Researcher: The site on this bacterial RNA methyltransferase mixes greasy side chains with charged groups and exposed backbone. How does a binder cover the nonpolar parts without stranding the polar ones? Ours is an 84-residue minibinder.

Target: MKQRGYLAVGLHDPKMMKNIAGVLRACGCYEAAMLAVSGTRYRRHRCDTIKHWKSMPMLEVEDLRTVLAYGCTPVAVDLVPGAVSLVDYKHPARAFYIFGAEDGTLDDSVLAWCTARVMVPTRTCMNLASCVNVVLYDRLQKQLRARESSPDSPTMPSAIPLALPQCPEE

Starting binder: EKEVDLPDNASPEEVVEKVKEALDEEDREFLKKSLEDEDVPLLPIFLKSPDGTYWFVFLSGEEGDKYKLKIINNETKEALILDV

This is the structural model for those sequences.
């Protein structure tokens, strides 16, 4: 299944290597073009884990902005002022999703250049790698539903809604 | 996505030349379309060395009548700019 546009993931100042490993696995599952990681805290517990994932492009950068591709929307994913619910979010065709650290929220160093802010509406905060999976799957499922609505699909079955009543026809 | 083989310890000049060699006429036309339509995928290029390092190449912008490609080493963070 090919995704349209561009998908990349950025992690701002993550603390735990195990969460970065989980994010790398998610990026592989959703075919993200790149994972960028900023900050230095995860290196204090560093091992050869990052080098073992050579098949997945991972960039260690001082500033996530430096790897923003042309026409790509930087989307901050966190519970921050002005964030819209993921439920209602229309993912841009080219997206660079920026996730904050396990022990904090994104600050102005990231938010100042992000043009969209999205939050995952759950009762309590999610694990970093889990949050990445949820956001990327939401992007994928919305793309799949849009393809099912294509006029070139003469016998398209109804999409199955996510834990909600069927998208009733009226 | 396009993968290009690169020898170990390639100089910045060799990296730039390998990127130029990888871009054919079809790729250049694709870059033009990418500037005009966000639904058109971006074409990432990877230069991979036997020691497992990568240079990640992506369209970073436009200046005048040229396209800017940024070329970033995955370990050293060295960044090169190529105008095409």
């Amino acid at each position: 299944m090919k995704q349209r546009g561009y998908l990349a993931v950025g992690l701002h100042d993550p603390k735990m290597m195990k969460n970065i490993a989980g994010v790398l696995r998610a990026c592989g599952c959703y075919e993200a073009a790149m994972l960028a990681v900023s900050g230095t805290r995860y290196r204090r517990h560093r091992c050869d884990t990052i080098k073992h994932w050579k098949s997945m492009p991972m960039l260690e950068v001082e500033d996530l902005r430096t790897v923003l591709a042309y026409g790509c929307t930087p989307v901050a994913v966190d519970l921050v002022p002005g964030a819209v619910s993921l439920v209602d979010y229309k993912h841009p065709a080219r997206a660079f999703y920026i996730f904050g650290a396990e022990d904090g929220t994104l600050d102005d160093s990231v938010l100042a250049w992000c043009t969209a802010r999205v939050m995952v509406p759950t009762r309590t905060c999610m694990n970093l790698a889990s949050c990445v999976n949820v956001v990327l799957y939401d992007r994928l499922q919305k793309q799949l539903r849009a393809r099912e609505s294509s006029p070139d699909s003469p016998t398209m079955p109804s999409a199955i809604p996510l834990a909600l009543p069927q998208c009733p026809e009226e | 996505e396009k993968e290009v083989d690169l020898p170990d310890n390639a100089s910045p000049e060799e990296v730039v030349e390998k990127v130029k060699e990888a871009l054919d006429e079809e790729d250049r036309e694709f870059l033009k379309k990418s500037l005009e339509d966000e639904d058109v995928p971006l074409l990432p290029i990877f230069l991979k060395s036997p020691d497992g390092t990568y240079w990640f190449v992506f369209l970073s912008g436009e200046e005048g009548d040229k396209y800017k490609l940024k070329i970033i080493n995955n370990e050293t963070k060295e960044a090169l700019i190529l105008d095409v």

Modeller: We can compare each variant with the incumbent, the best design so far. All structures and binding outcomes here are computed predictions, not measurements.

Researcher: Does F56L give the target a stronger partner than the starting design?

Modeller: No, a weaker one is predicted. On the binder's third strand, F56 lies against target M34, P57 and L59. Leucine reaches the same residues, so the contacts alone don't explain the loss; perhaps its shorter, branched shape fills the patch less well.

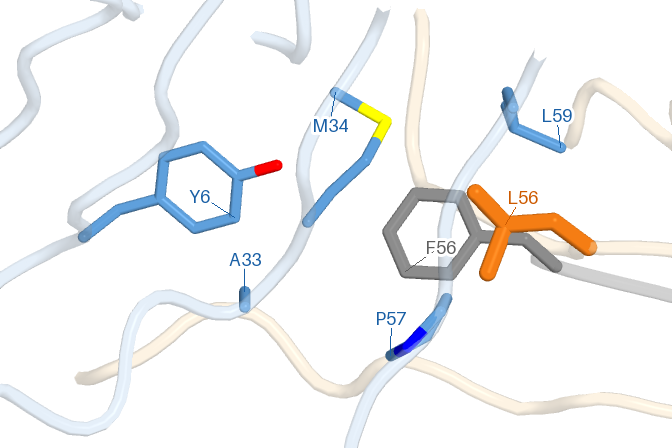
F56L near target M34, P57 and L59, with the old side chain gray, the new one orange and target residues blue. These views use one predicted model apiece and draw its polar contacts as dashes; the description keeps to bonds found in a majority of the models.

Researcher: Is the Y54F variant predicted to be the better binder?

Modeller: No, it is predicted to be comparable. Without its hydroxyl, this third-strand ring leaves target K54 for target P57 and L59, apparently an even trade. Tyrosine stays.

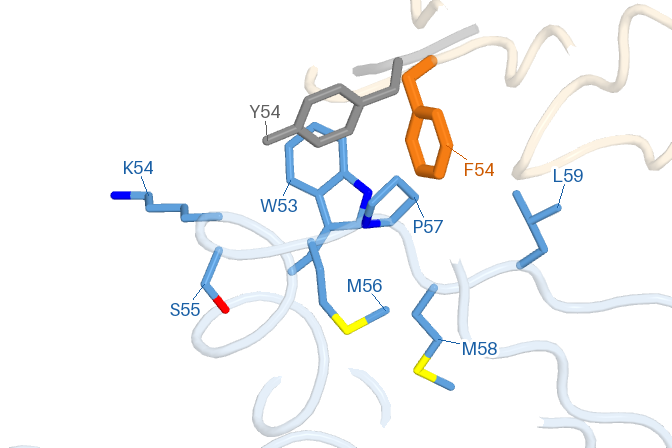
Y54F with target K54, P57 and L59.

Researcher: Is K70H stronger or weaker than the incumbent?

Modeller: Far weaker, by prediction. Binder K70, on the fourth strand, hydrogen-bonds to the backbone of target T66. Histidine may be too short and rigid to make that bond, though the variant cannot be placed reliably on the target.

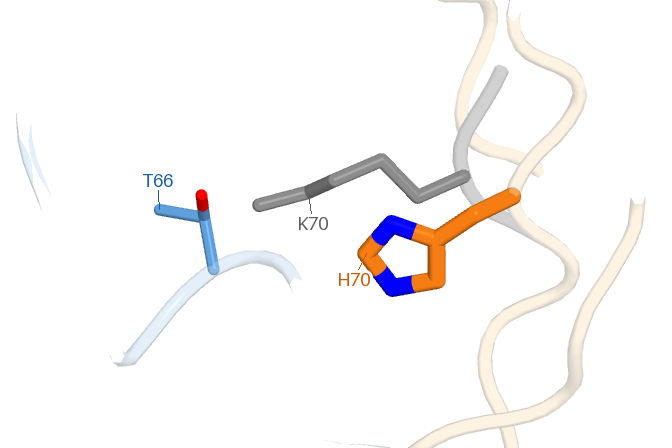
K70H with target T66.

Researcher: Does L42V help or hurt?

Modeller: It hurts predicted binding badly. L42 extends from a binder loop to rest against target Y6 and R94. The variant has no dependable pose, but valine is a carbon shorter and plausibly falls short of that surface.

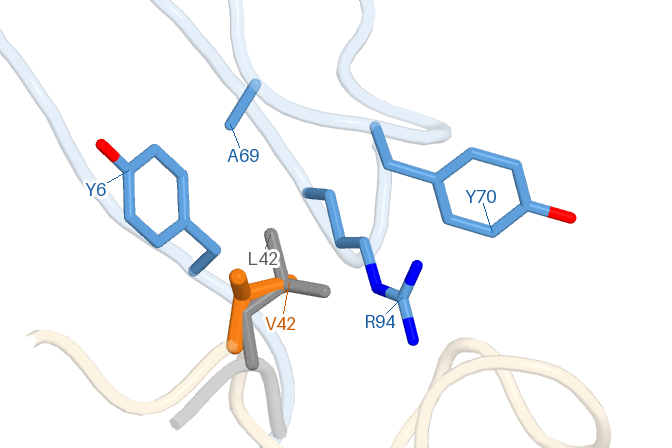
L42V with target Y6, A69, Y70 and R94.

Researcher: Would F58V/N74D make a stronger partner?

Modeller: No, a weaker one is expected. Binder F58, on the third strand, covers target V67 and A69, while loop residue N74 grazes target M58, L59 and E60. Valine removes bulk and aspartate could repel E60, but the variant's placement is uncertain and this round cannot separate the edits.

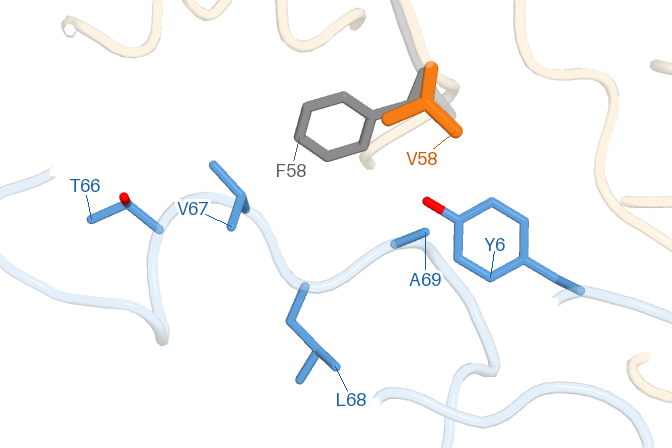
F58V near target V67 and A69, with the variant laid onto the earlier design's pose.

Researcher: Is G52A predicted to bind better?

Modeller: No, predicted far worse. G52, on the binder's third strand, only brushes target K54, and no trustworthy pose emerges with alanine. So light a contact explains little. There may be no room for a methyl group, or the backbone may need a conformation that favors glycine.

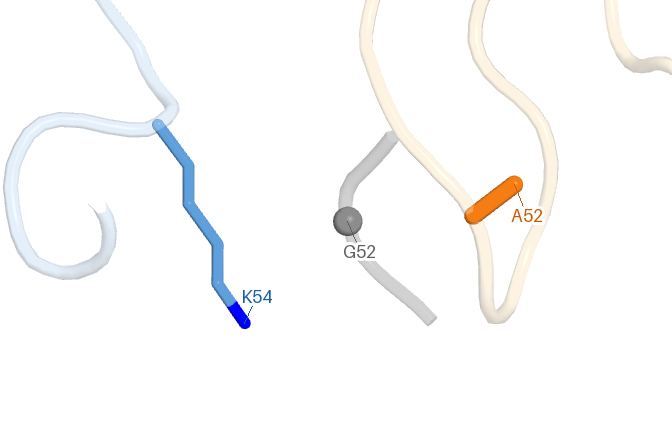
G52A near target K54, with the variant laid onto the earlier design's pose.

Researcher: Is F58V alone stronger or weaker?

Modeller: Neither, it is modelled about on par and is not kept. Valine retains target A69 but loses V67, which binder I72 picks up. Binder N74 also gains a backbone-to-backbone hydrogen bond with target E60, and binder K77 meets target E62. Neighbors seem to compensate, which points to N74D, alone or in combination, as the earlier pair's problem.

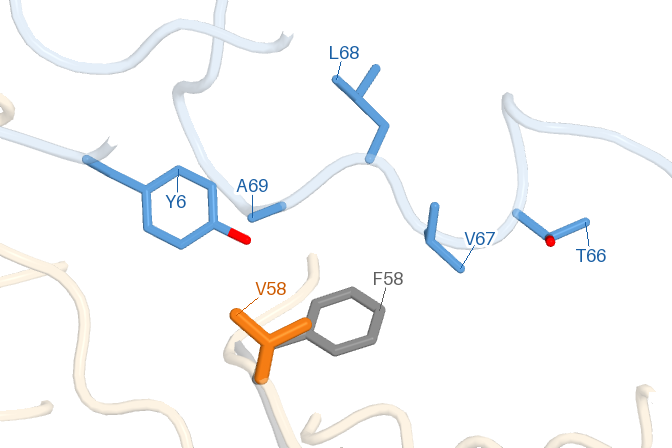
F58V with target Y6, V67 and A69.

Researcher: Does D37N/F56M help or hurt?

Modeller: Neither, in the prediction, so the incumbent stands. Binder loop residue 37 hydrogen-bonds to target R94 through its backbone, which asparagine does too. At binder position 56, methionine holds target M34 and L59 but loses P57. Its longer, flexible chain may suit the patch better than leucine, although the paired edit clouds that comparison.

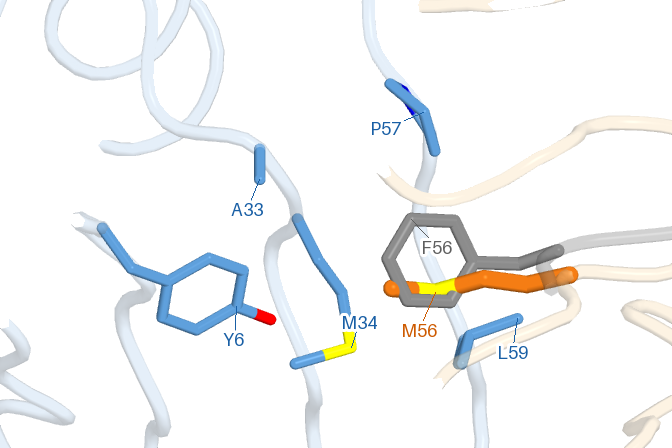
F56M with target M34, P57 and L59.

Researcher: Does F46L give the target a stronger partner?

Modeller: No, the computed binding is weaker. F46, on the binder's second strand, sits against target P57, and aromatic rings often pair well with proline. This design may depend on that contact, but the leucine variant's position is too uncertain to tell.

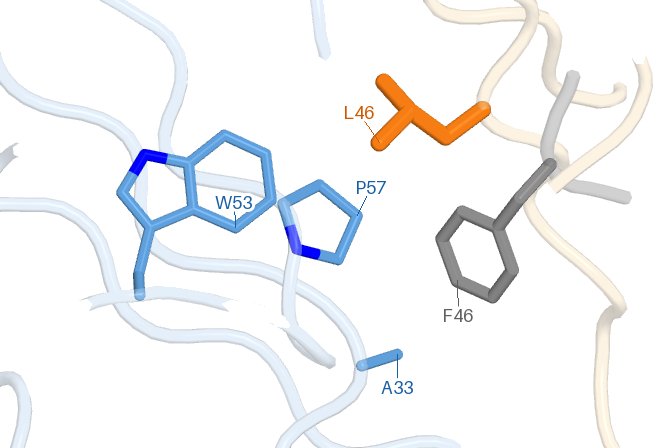
F46L with target A33, W53 and P57.

Researcher: Is Y54Q/E75Y predicted to be the better binder?

Modeller: No, predicted comparable, and neither edit is kept. Glutamine gives up the tyrosine's contact with target K54, and binder loop position 75 has no lasting contact either way. Elsewhere, binder E38 settles against target R94 while binder K77 loses target V61. The ring at position 54 seems dispensable here.

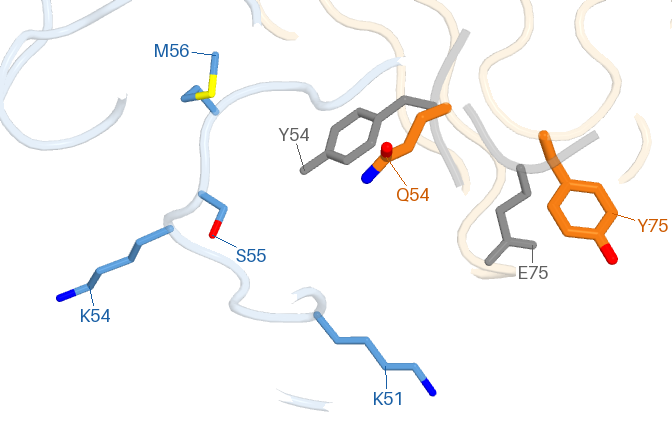
Y54Q/E75Y with target K51, K54, S55 and M56.

Researcher: Would D39S/L59I make a stronger partner?

Modeller: No, an equivalent one is predicted, so we stay with the starting design. Binder loop residue 39 skims target G5 and A93 either way, losing a faint touch on R4. Binder residue 59, on the third strand, keeps both its packing and its backbone-to-backbone hydrogen bond with target Y70, as suits a conservative swap. The pose shifts, with binder E62 gaining target Y70 and binder K77 losing target V61.

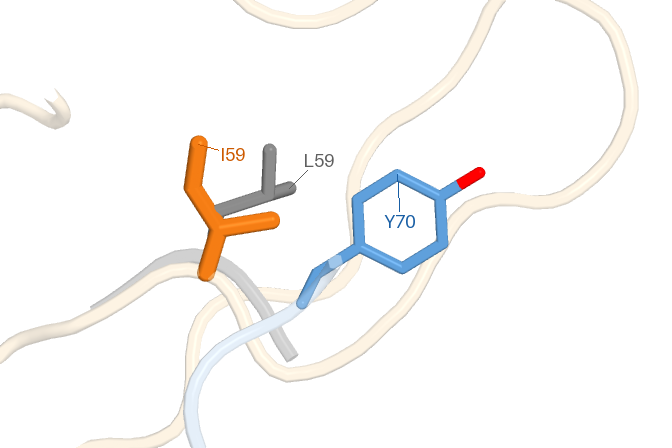
L59I with target Y70.

Researcher: Does Y67G help or hurt?

Modeller: It helps predicted binding greatly, and this variant becomes the incumbent. Y67, on the binder's fourth strand, has no persistent target contact, and glycine only just reaches target Y70. The gains lie elsewhere: binder K66 now leans on target Y70, and binder E38 on target G71 and R94. My inference is that the bulky ring keeps other binder residues from seating closely.

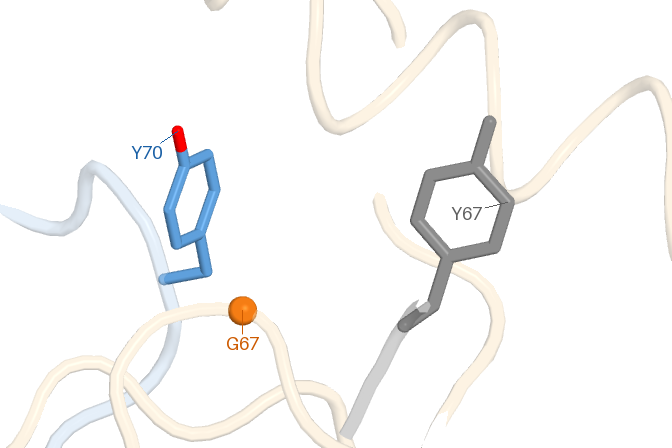
Y67G near target Y70, with the unedited binder laid onto the variant's pose.

Researcher: Is E1M/A79I predicted to bind better than that?

Modeller: Yes, predicted better, and both edits carry forward. Neither original residue holds a steady contact. Methionine at the binder's N-terminus now lies against target P57, while isoleucine on the fifth strand brushes target T66. Binder F46 gains target M56, and binder E62 loses target T66. Extra nonpolar cover for the proline is a plausible cause, but neither edit is tested alone.

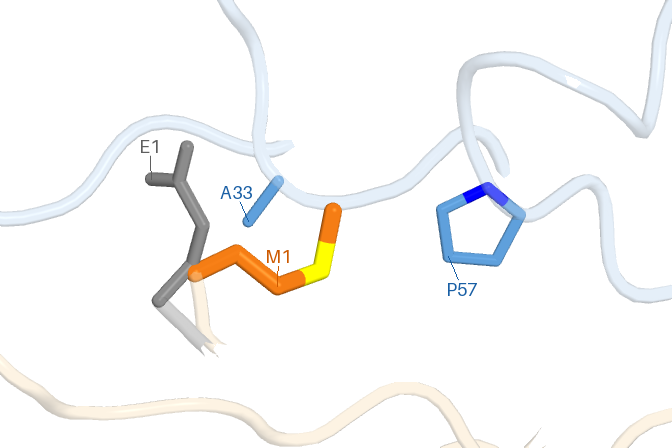
E1M with target A33 and P57.

Researcher: Is G64E stronger or weaker than the incumbent?

Modeller: Neither, it is expected to be about on par, so glycine stays. This binder loop position makes no sustained target contact with either residue, so the added charge probably has little to act on.

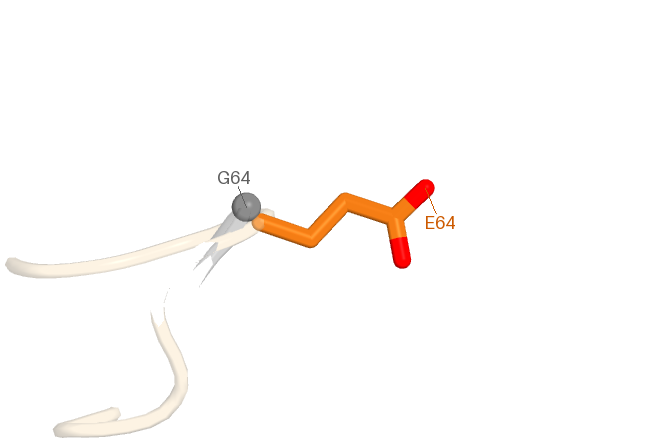
G64E, with no target residue close enough to be drawn.

Researcher: On the present incumbent, does F46L help or hurt?

Modeller: It helps predicted binding and is kept. Phenylalanine touches target M56 and P57, whereas leucine keeps only P57, so the contacts don't explain the gain. The same edit hurts the starting design, but the binder now carries E1M/Y67G/A79I. Perhaps a smaller side chain fits once binder M1 shares the proline, though nothing isolates that cause.

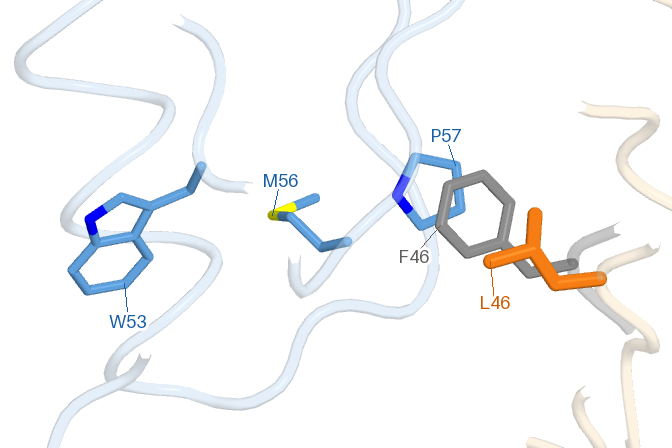
F46L with target W53, M56 and P57.

Researcher: Which design ranks highest overall?

Modeller: The one carrying E1M/F46L/Y67G/A79I. It is predicted to bind far better than the start, and its interface is modelled with confidence.

Its sequence: MKEVDLPDNASPEEVVEKVKEALDEEDREFLKKSLEDEDVPLLPILLKSPDGTYWFVFLSGEEGDKGKLKIINNETKEILILDV

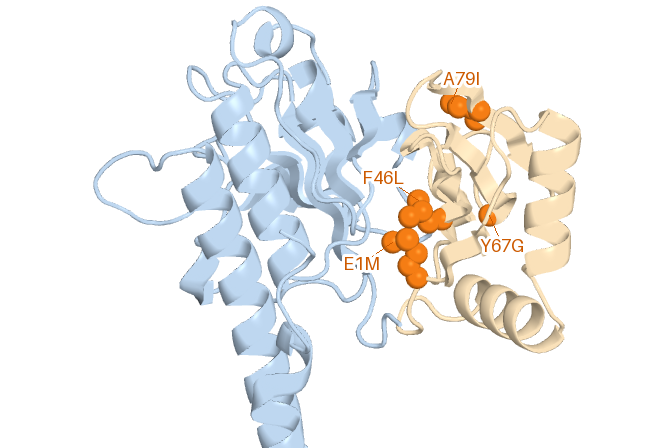
The whole final complex, with the target pale blue, the binder pale orange and side chains that differ from the start as orange spheres.

Researcher: What does this target want from a binder?

Modeller: The predictions favor nonpolar cover over target A33, M34, P57 and L59. Binder F56 spans that patch, helped by M1, L46, Y54 and I72. They also favor leucine at binder position 42, against target Y6 and R94, while either phenylalanine or valine at position 58 serves beside target A69.

The modelled polar contacts rely largely on backbone. Target R94 hydrogen-bonds to the main chain of binder S34, D37, E38 and V40, and binder L59 and G61 pair with the backbone of target Y70 and L68, respectively. Lysines supply reach: binder K70 bonds to the backbone of target T66, and binder K77 forms a salt bridge with target E60.

Within the binder, the predictions favor glycine at 52 and 67. They disfavor valine at 42, leucine at 56, histidine at 70 and possibly aspartate at 74, near the acidic target E60. At binder position 46, the favored size of hydrophobic side chain depends on the rest of the design: phenylalanine in the starting binder, leucine once E1M/Y67G/A79I is present.